Researcher: The target is chloroplast translation initiation factor IF-1 from Lamiales. Its binding site spans several strands, adjoining loops and a short helix, and the binder is a helical minibinder of 64 residues.

Target sequence: MTEQKWIHEGLITESLPNGMFRVQLDNGDVVLGYISGKIRRSFIRILPGDKVKIEGSRYDSTRGRIIYRLPKKDSKDSKKDSKDSKKDSKD

Starting binder: GRLSYAELGRLNNRAMREAEAEIRRRAARGEVVTEEYEDRVYDEAFDRIIRIVLRLERERAAAQ

Computed backbone of the complex, before any changes:
């Protein structure tokens, strides 16, 4: 059985210095999170209003590590981009 | 309760400086510094600071 810590979804409510944030989890709890090195090196900006995945400890649910920024929009914009990729049959 | 933005900034800056100093010490010993190692050092430093922050916020709430 894979030993995986809790991964929660949360909403960024407050931006703090140096890659820290307050995150409201789906269960209503507010935790203190810090961005992972992967996010830091990828120059991903995280702002209030963004949704994230945060990895928490089973023994300390008041803090966590932000591991992924979720898409803010779930619209079909990416589907539009791929819609007309097929036939270039026009002469 | 909550620590102020300035208090959090000072603690977060301390975590960054502690991580940087640890990485410099490893390099000064002639040891390899990989991205994985840097990630562990930064993770540990921030984890330490976050525990301090949460403890202080809890103590401030209890003192009310």

How do they fit together?

Modeller: All the structures and changes in binding here are computed from predicted interfaces, not measured. The target offers a largely hydrophobic patch of L16, P17, M20, L32 and Y34, along with the arginines R22, R40, R41, R63 and R65. The binder's first helix lies against target L16, P17, N18 and M20. Its second helix covers target M20, L32 and Y34 and pairs acidic side chains with several of the arginines.

Researcher: With the start as our working design, what do D39S and E57M do in the second helix?

Modeller: The modelled interface deteriorates. Binder D39 forms a salt bridge with target R41, and E57 with target R22. Neither serine nor methionine carries a charge, so losing those pairings is a plausible cause, but the variant cannot be placed reliably and the mutations' effects cannot be separated. Both are dropped.

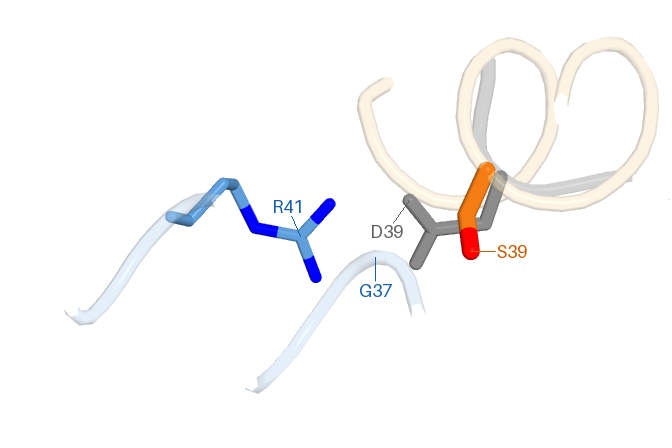
D39S overlaid on the earlier pose near target G37 and R41, with the old side chain gray, the new one orange and target residues blue. Only one of the repeated predictions is pictured each time, with dashes for its possible hydrogen bonds; the description keeps to bonds found in a majority of the models.

Researcher: What about F46S, in the same helix?

Modeller: The modelled interaction gets stronger, and this becomes the working design. Phenylalanine rests against target M20 and Y34, while serine touches only Y34. Elsewhere, binder L8 reaches target M20, binder D39 meets target G37, and binder D43 hydrogen-bonds to that glycine's backbone. Removing the bulky ring may let the neighbours settle closer.

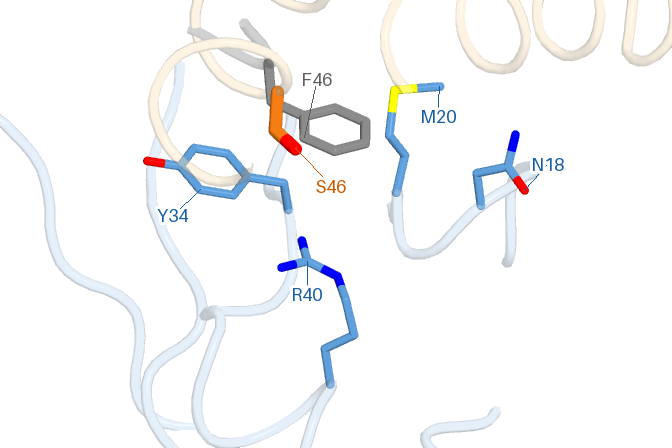
F46S with target N18, M20, Y34 and R40.

Researcher: And N12Y, in the first helix?

Modeller: The modelled interface is essentially unchanged. Tyrosine lies against target N18 and M20 just as asparagine does, so the larger side chain finds no new partner. The working design keeps N12.

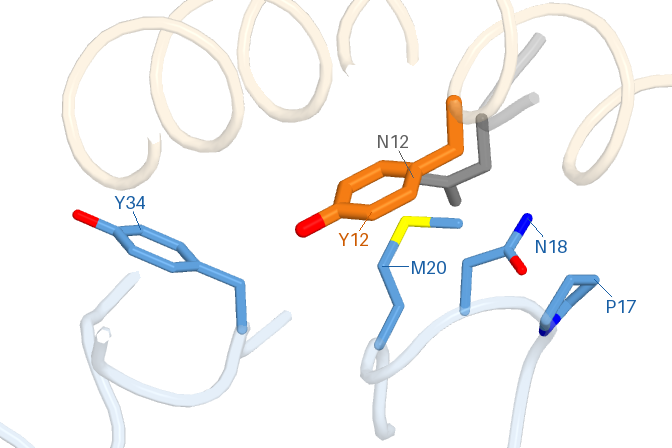
N12Y beside target P17, N18, M20 and Y34.

Researcher: How does a design with D47L and V53G in the second helix fare?

Modeller: Its modelled interaction is much weaker, so neither mutation stays. Binder D47 touches target Y34 and forms a salt bridge with target R63, while V53 covers target L32. The variant has no trustworthy pose, but leucine cannot replace the charge, and glycine removes a hydrophobic side chain and tends to loosen helices. Either could contribute.

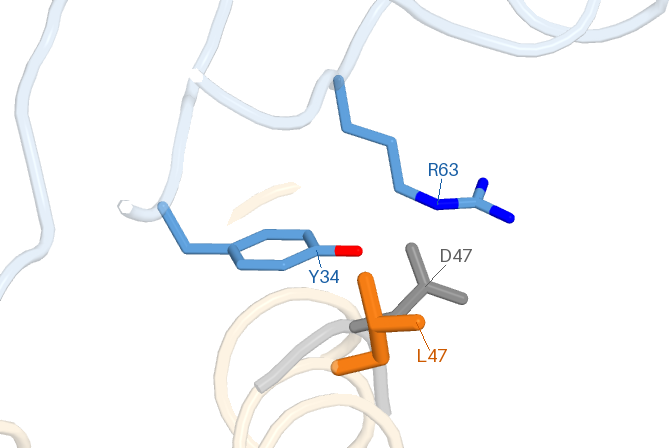
D47L superimposed on the earlier pose, with target Y34 and R63.

Researcher: What happens with I50V, also in the second helix?

Modeller: The modelled interface improves, and V50 is carried forward. Isoleucine sits among target M20, L32, G33, Y34 and R63. Valine, a carbon smaller, keeps all but G33, and binder D43 stops touching target Y34. A tight space may suit valine better, though the contacts alone don't explain the gain.

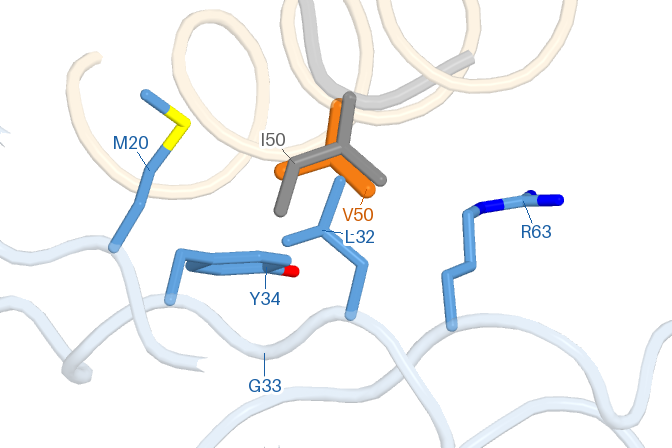
I50V among target M20, L32, G33, Y34 and R63.

Researcher: Suppose that helix takes D43V and R51Q.

Modeller: The modelled interface deteriorates sharply, and both are discarded. Binder D43 has a salt bridge to target R65 and a hydrogen bond to the target's G37 backbone, which a valine side chain cannot make. Binder R51 lies against target R63, so glutamine might ease repulsion between like charges. With no dependable placement for the variant, neither mutation's share is clear.

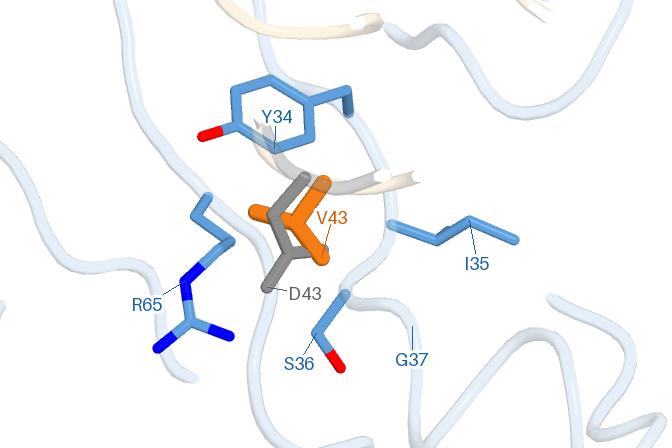
D43V laid onto the earlier pose, near target Y34, G37 and R65.

Researcher: What does V50Y do?

Modeller: It makes the modelled interaction far weaker, so V50 stays. Valine nestles among target M20, L32, Y34 and R63. The tyrosine variant cannot be positioned with confidence, and a likely reason is that its ring is too large for that space.

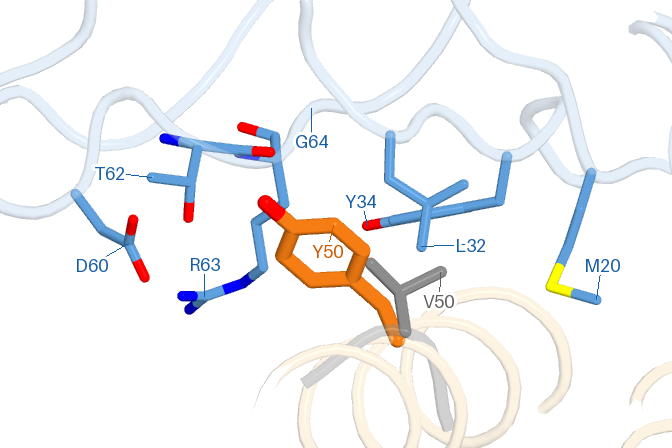
V50Y overlaid on the earlier pose, with target M20, L32, Y34 and R63.

Researcher: And D43Y by itself?

Modeller: There is a large deterioration in the modelled interface, and D43 is retained. Tyrosine gives up the salt bridge to target R65 and adds bulk where aspartate meets the backbone of target G37. That may disturb the fit, but the variant's own contacts are uncertain.

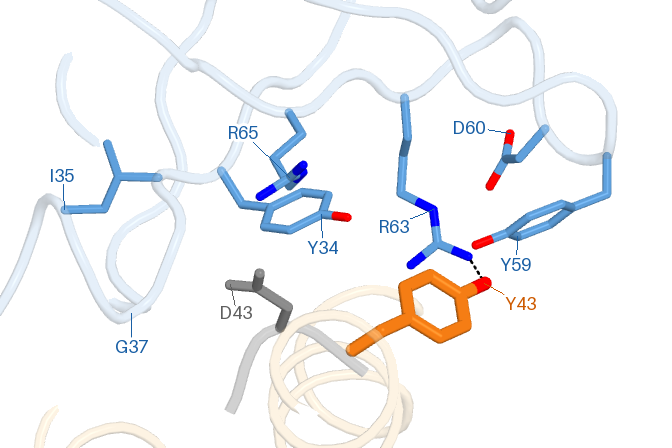
D43Y with target Y34, G37, R63 and R65.

Researcher: How about V50W?

Modeller: The modelled interaction weakens greatly, and no reliable pose emerges. Tryptophan is hydrophobic but much bigger than the valine held among target M20, L32, Y34 and R63. Together with the tyrosine result, this suggests a size limit. The working design keeps valine.

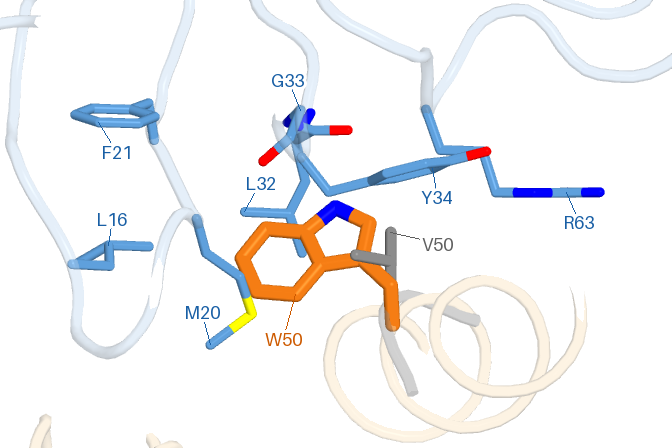
V50W set onto the earlier pose, among target M20, L32, Y34 and R63.

Researcher: In the first helix, what comes of N12L?

Modeller: A stronger modelled interaction, so L12 joins the working design. Leucine keeps asparagine's contacts with target N18 and M20 and adds target P17, whose nonpolar ring plausibly suits it. Binder D47 also gains a hydrogen bond to target Y34, while binder L8 loses touch with target M20.

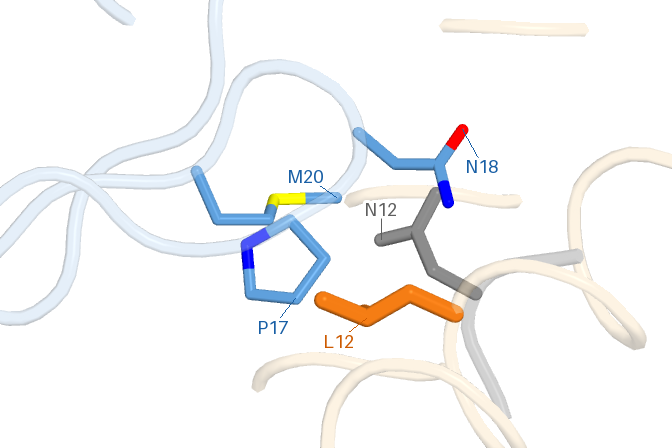
N12L beside target P17, N18 and M20.

Researcher: What about L8Q in the first helix with D39Q in the second?

Modeller: The modelled interface deteriorates severely, and neither is kept. Binder L8 rests on target L16 and P17, while D39 touches target G37 and pairs with target R41. Glutamine makes the former position polar and the latter neutral. Either could matter, and the variant's placement is too uncertain to say more.

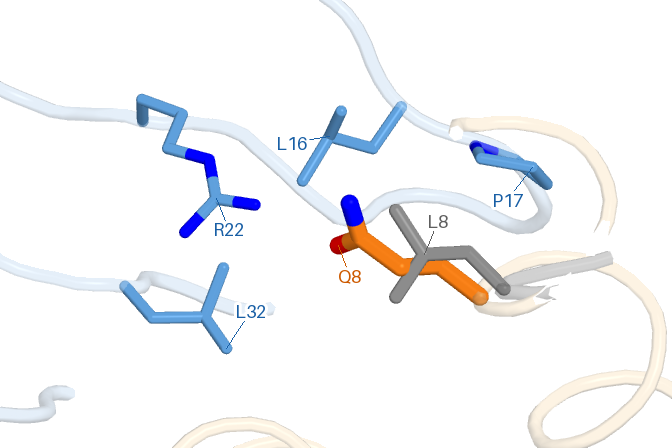
L8Q superimposed on the earlier pose, with target L16, P17, R22 and L32.

Researcher: And D39I with L54G, both in the second helix?

Modeller: The modelled interaction gets much weaker, leaving the working design as it is. Isoleucine still touches target G37 and adds K38, but the salt bridge to target R41 is gone. Binder L54 lies against target L32, T62 and R63, whereas glycine holds no lasting contact. The binder shifts: its R2 leaves target E14 and R22, its Y5 meets target L32, and its L8 meets target M20 and R63. The new contacts apparently do not make up for the losses.

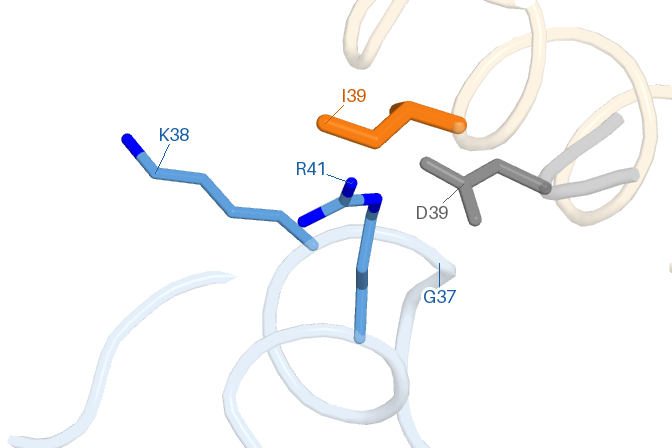
D39I with target G37, K38 and R41.

Researcher: What do L12Y and S46M do together?

Modeller: They improve the modelled interface, and both are carried forward. Tyrosine keeps target N18 but gives up leucine's contacts with target P17 and M20. Methionine keeps serine's contact with target Y34 and adds M20. Binder L8 and I49 also reach target M20, while binder Y5 and L8 leave target L16, and binder N13 loses its hydrogen bond to target N18. Fuller packing around the target's methionine may outweigh these losses, but neither mutation can take the credit alone.

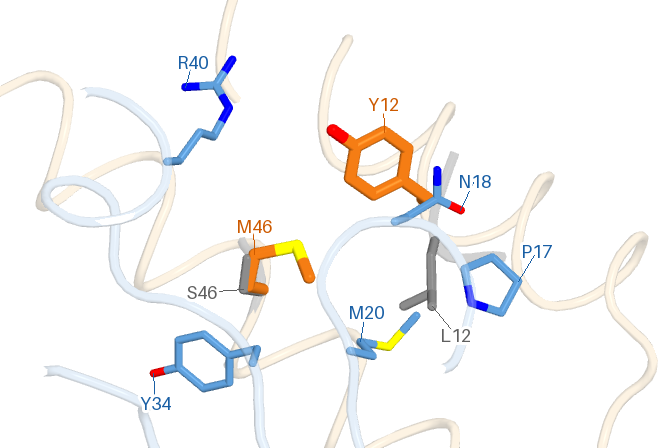
L12Y and S46M with target P17, N18, M20, Y34 and R40.

Researcher: How does V50W fare in this working design?

Modeller: Again the modelled interaction is far weaker, and valine stays. It still sits among target M20, L32, Y34 and R63, and the tryptophan variant still cannot be placed reliably. The intervening mutations seem to make no room for a large ring.

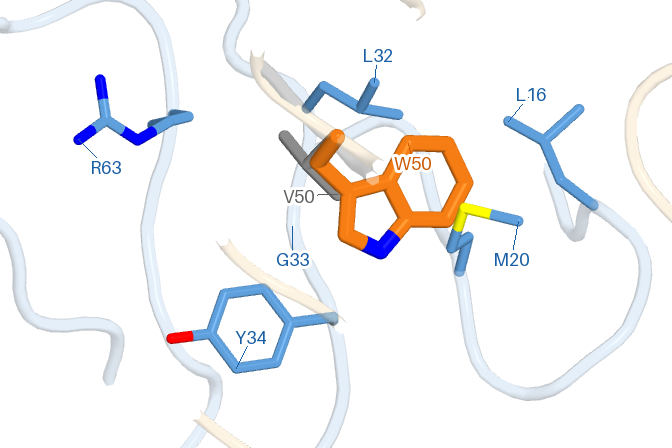
V50W overlaid on the earlier pose, near target M20, L32, Y34 and R63.

Researcher: What if L8Q is paired with M46E?

Modeller: The modelled interface deteriorates markedly, so both are dropped. Binder Q8 keeps target P17 and binder E46 keeps target Y34, but each loses its predecessor's contact with target M20. Polar and charged side chains are probably poor partners for that hydrophobic residue, although the pair doesn't reveal which matters more.

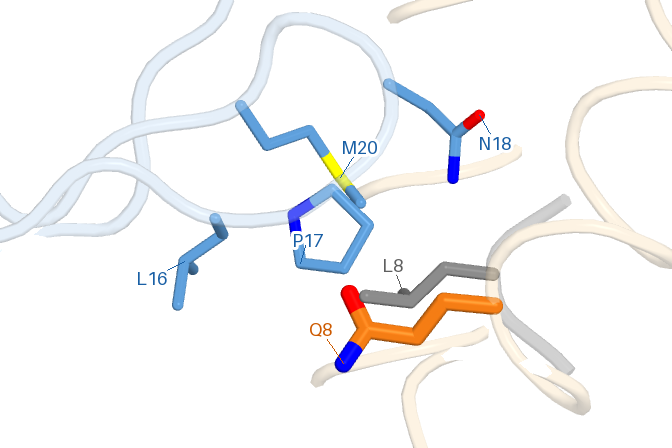
L8Q beside target L16, P17, N18 and M20.

Researcher: And D43Y in the present working design?

Modeller: It greatly weakens the modelled interaction and is not kept. Tyrosine preserves the hydrogen bond to the target's G37 backbone and touches target Y34, S36 and R65, but loses the salt bridge. Binder Y42 gains a hydrogen bond to the backbone of target I35. Meanwhile binder D39 leaves target G37, and binder I49 and V50 leave target M20, suggesting that the ring fits at the expense of packing along the helix.

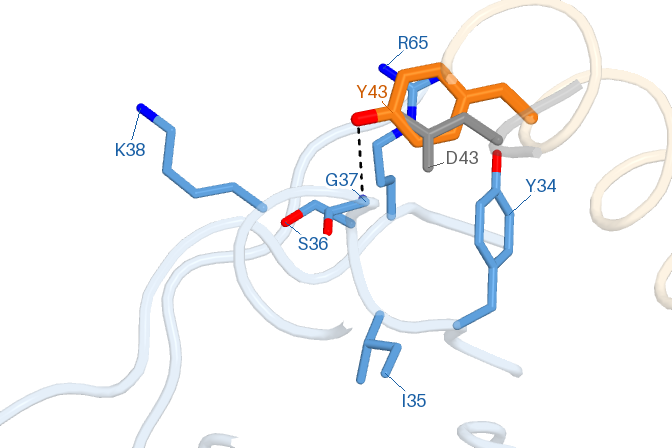
D43Y among target Y34, I35, S36, G37 and R65.

Researcher: What about G9N in the first helix and I49L in the second?

Modeller: The modelled interaction gets stronger, and both enter the working design. Glycine only grazes target N18, whereas asparagine hydrogen-bonds to it. Leucine touches target M20 as isoleucine does, while binder M46 loses that contact. The new hydrogen bond is a plausible contributor, but its effect isn't isolated from that of I49L.

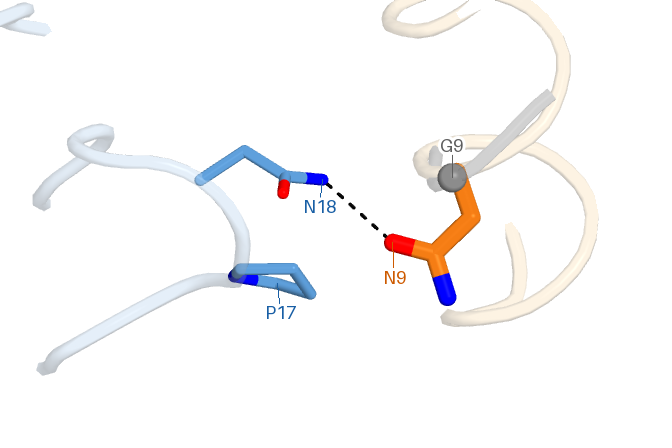
G9N with target P17 and N18.

Researcher: What does D43H do?

Modeller: The modelled interface holds about level, so D43 remains. Histidine keeps the hydrogen bond to the target's G37 backbone and replaces the salt bridge to target R65 with a hydrogen bond. It also touches target S36 and makes a backbone hydrogen bond with target Y34, while binder Y42 bonds to the backbone of target I35. These polar contacts may compensate for the lost charge.

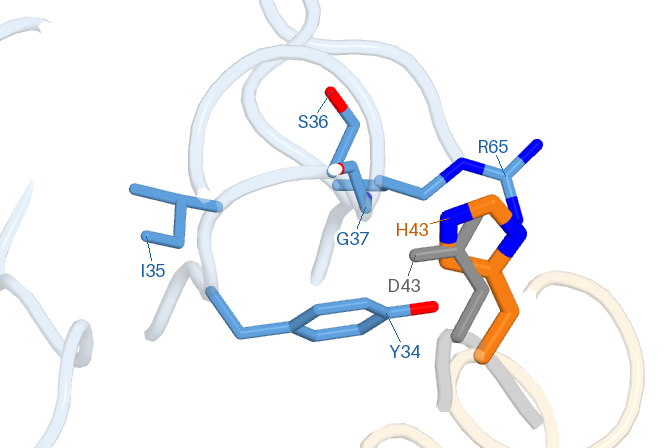
D43H with target Y34, I35, S36, G37 and R65.

Researcher: Which design is best overall?

Modeller: The working design, which differs from the start by G9N, N12Y, F46M, I49L and I50V. Its modelled interface is greatly improved and is predicted with confidence.

Its sequence is: GRLSYAELNRLYNRAMREAEAEIRRRAARGEVVTEEYEDRVYDEAMDRLVRIVLRLERERAAAQ

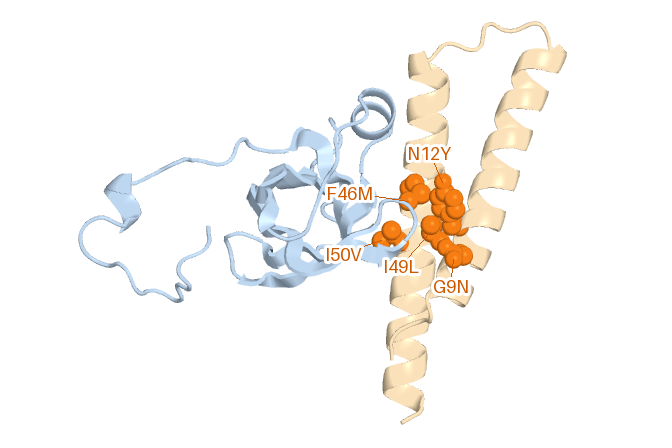
The whole final complex, with the target pale blue, the binder pale orange and side chains that differ from the start as orange spheres.

Researcher: So what does this target want from a binder?

Modeller: The predictions favor moderately sized hydrophobic side chains over target M20, L32 and Y34. Binder position 50 is central: valine does better than isoleucine, and tyrosine and tryptophan do far worse. At binder position 46, serine beats phenylalanine, and methionine does well alongside Y12. Binder L8, L49, V53 and L54 supply the surrounding packing. Designs with glutamine at 8, glutamate at 46 or glycine at 53 or 54 fare badly, though each carries another mutation too.

Near target P17 and N18, the predictions favor leucine over asparagine at binder position 12, with tyrosine also accommodated. A hydrogen-bonding asparagine at 9 is favored in combination with L49.

They also favor keeping partners for the target's arginines: binder E35 and D39 for R41, D43 for R65, D47 for R63 and E57 for R22. Of these binder positions, only 43 is changed on its own. It appears to need a polar side chain that can bond to both target R65 and the G37 backbone without disturbing nearby packing, as aspartate and histidine do. The changes to avoid, on these predictions, are large rings at 50, tyrosine at 43, and combinations that strip away both salt bridges and hydrophobic contacts.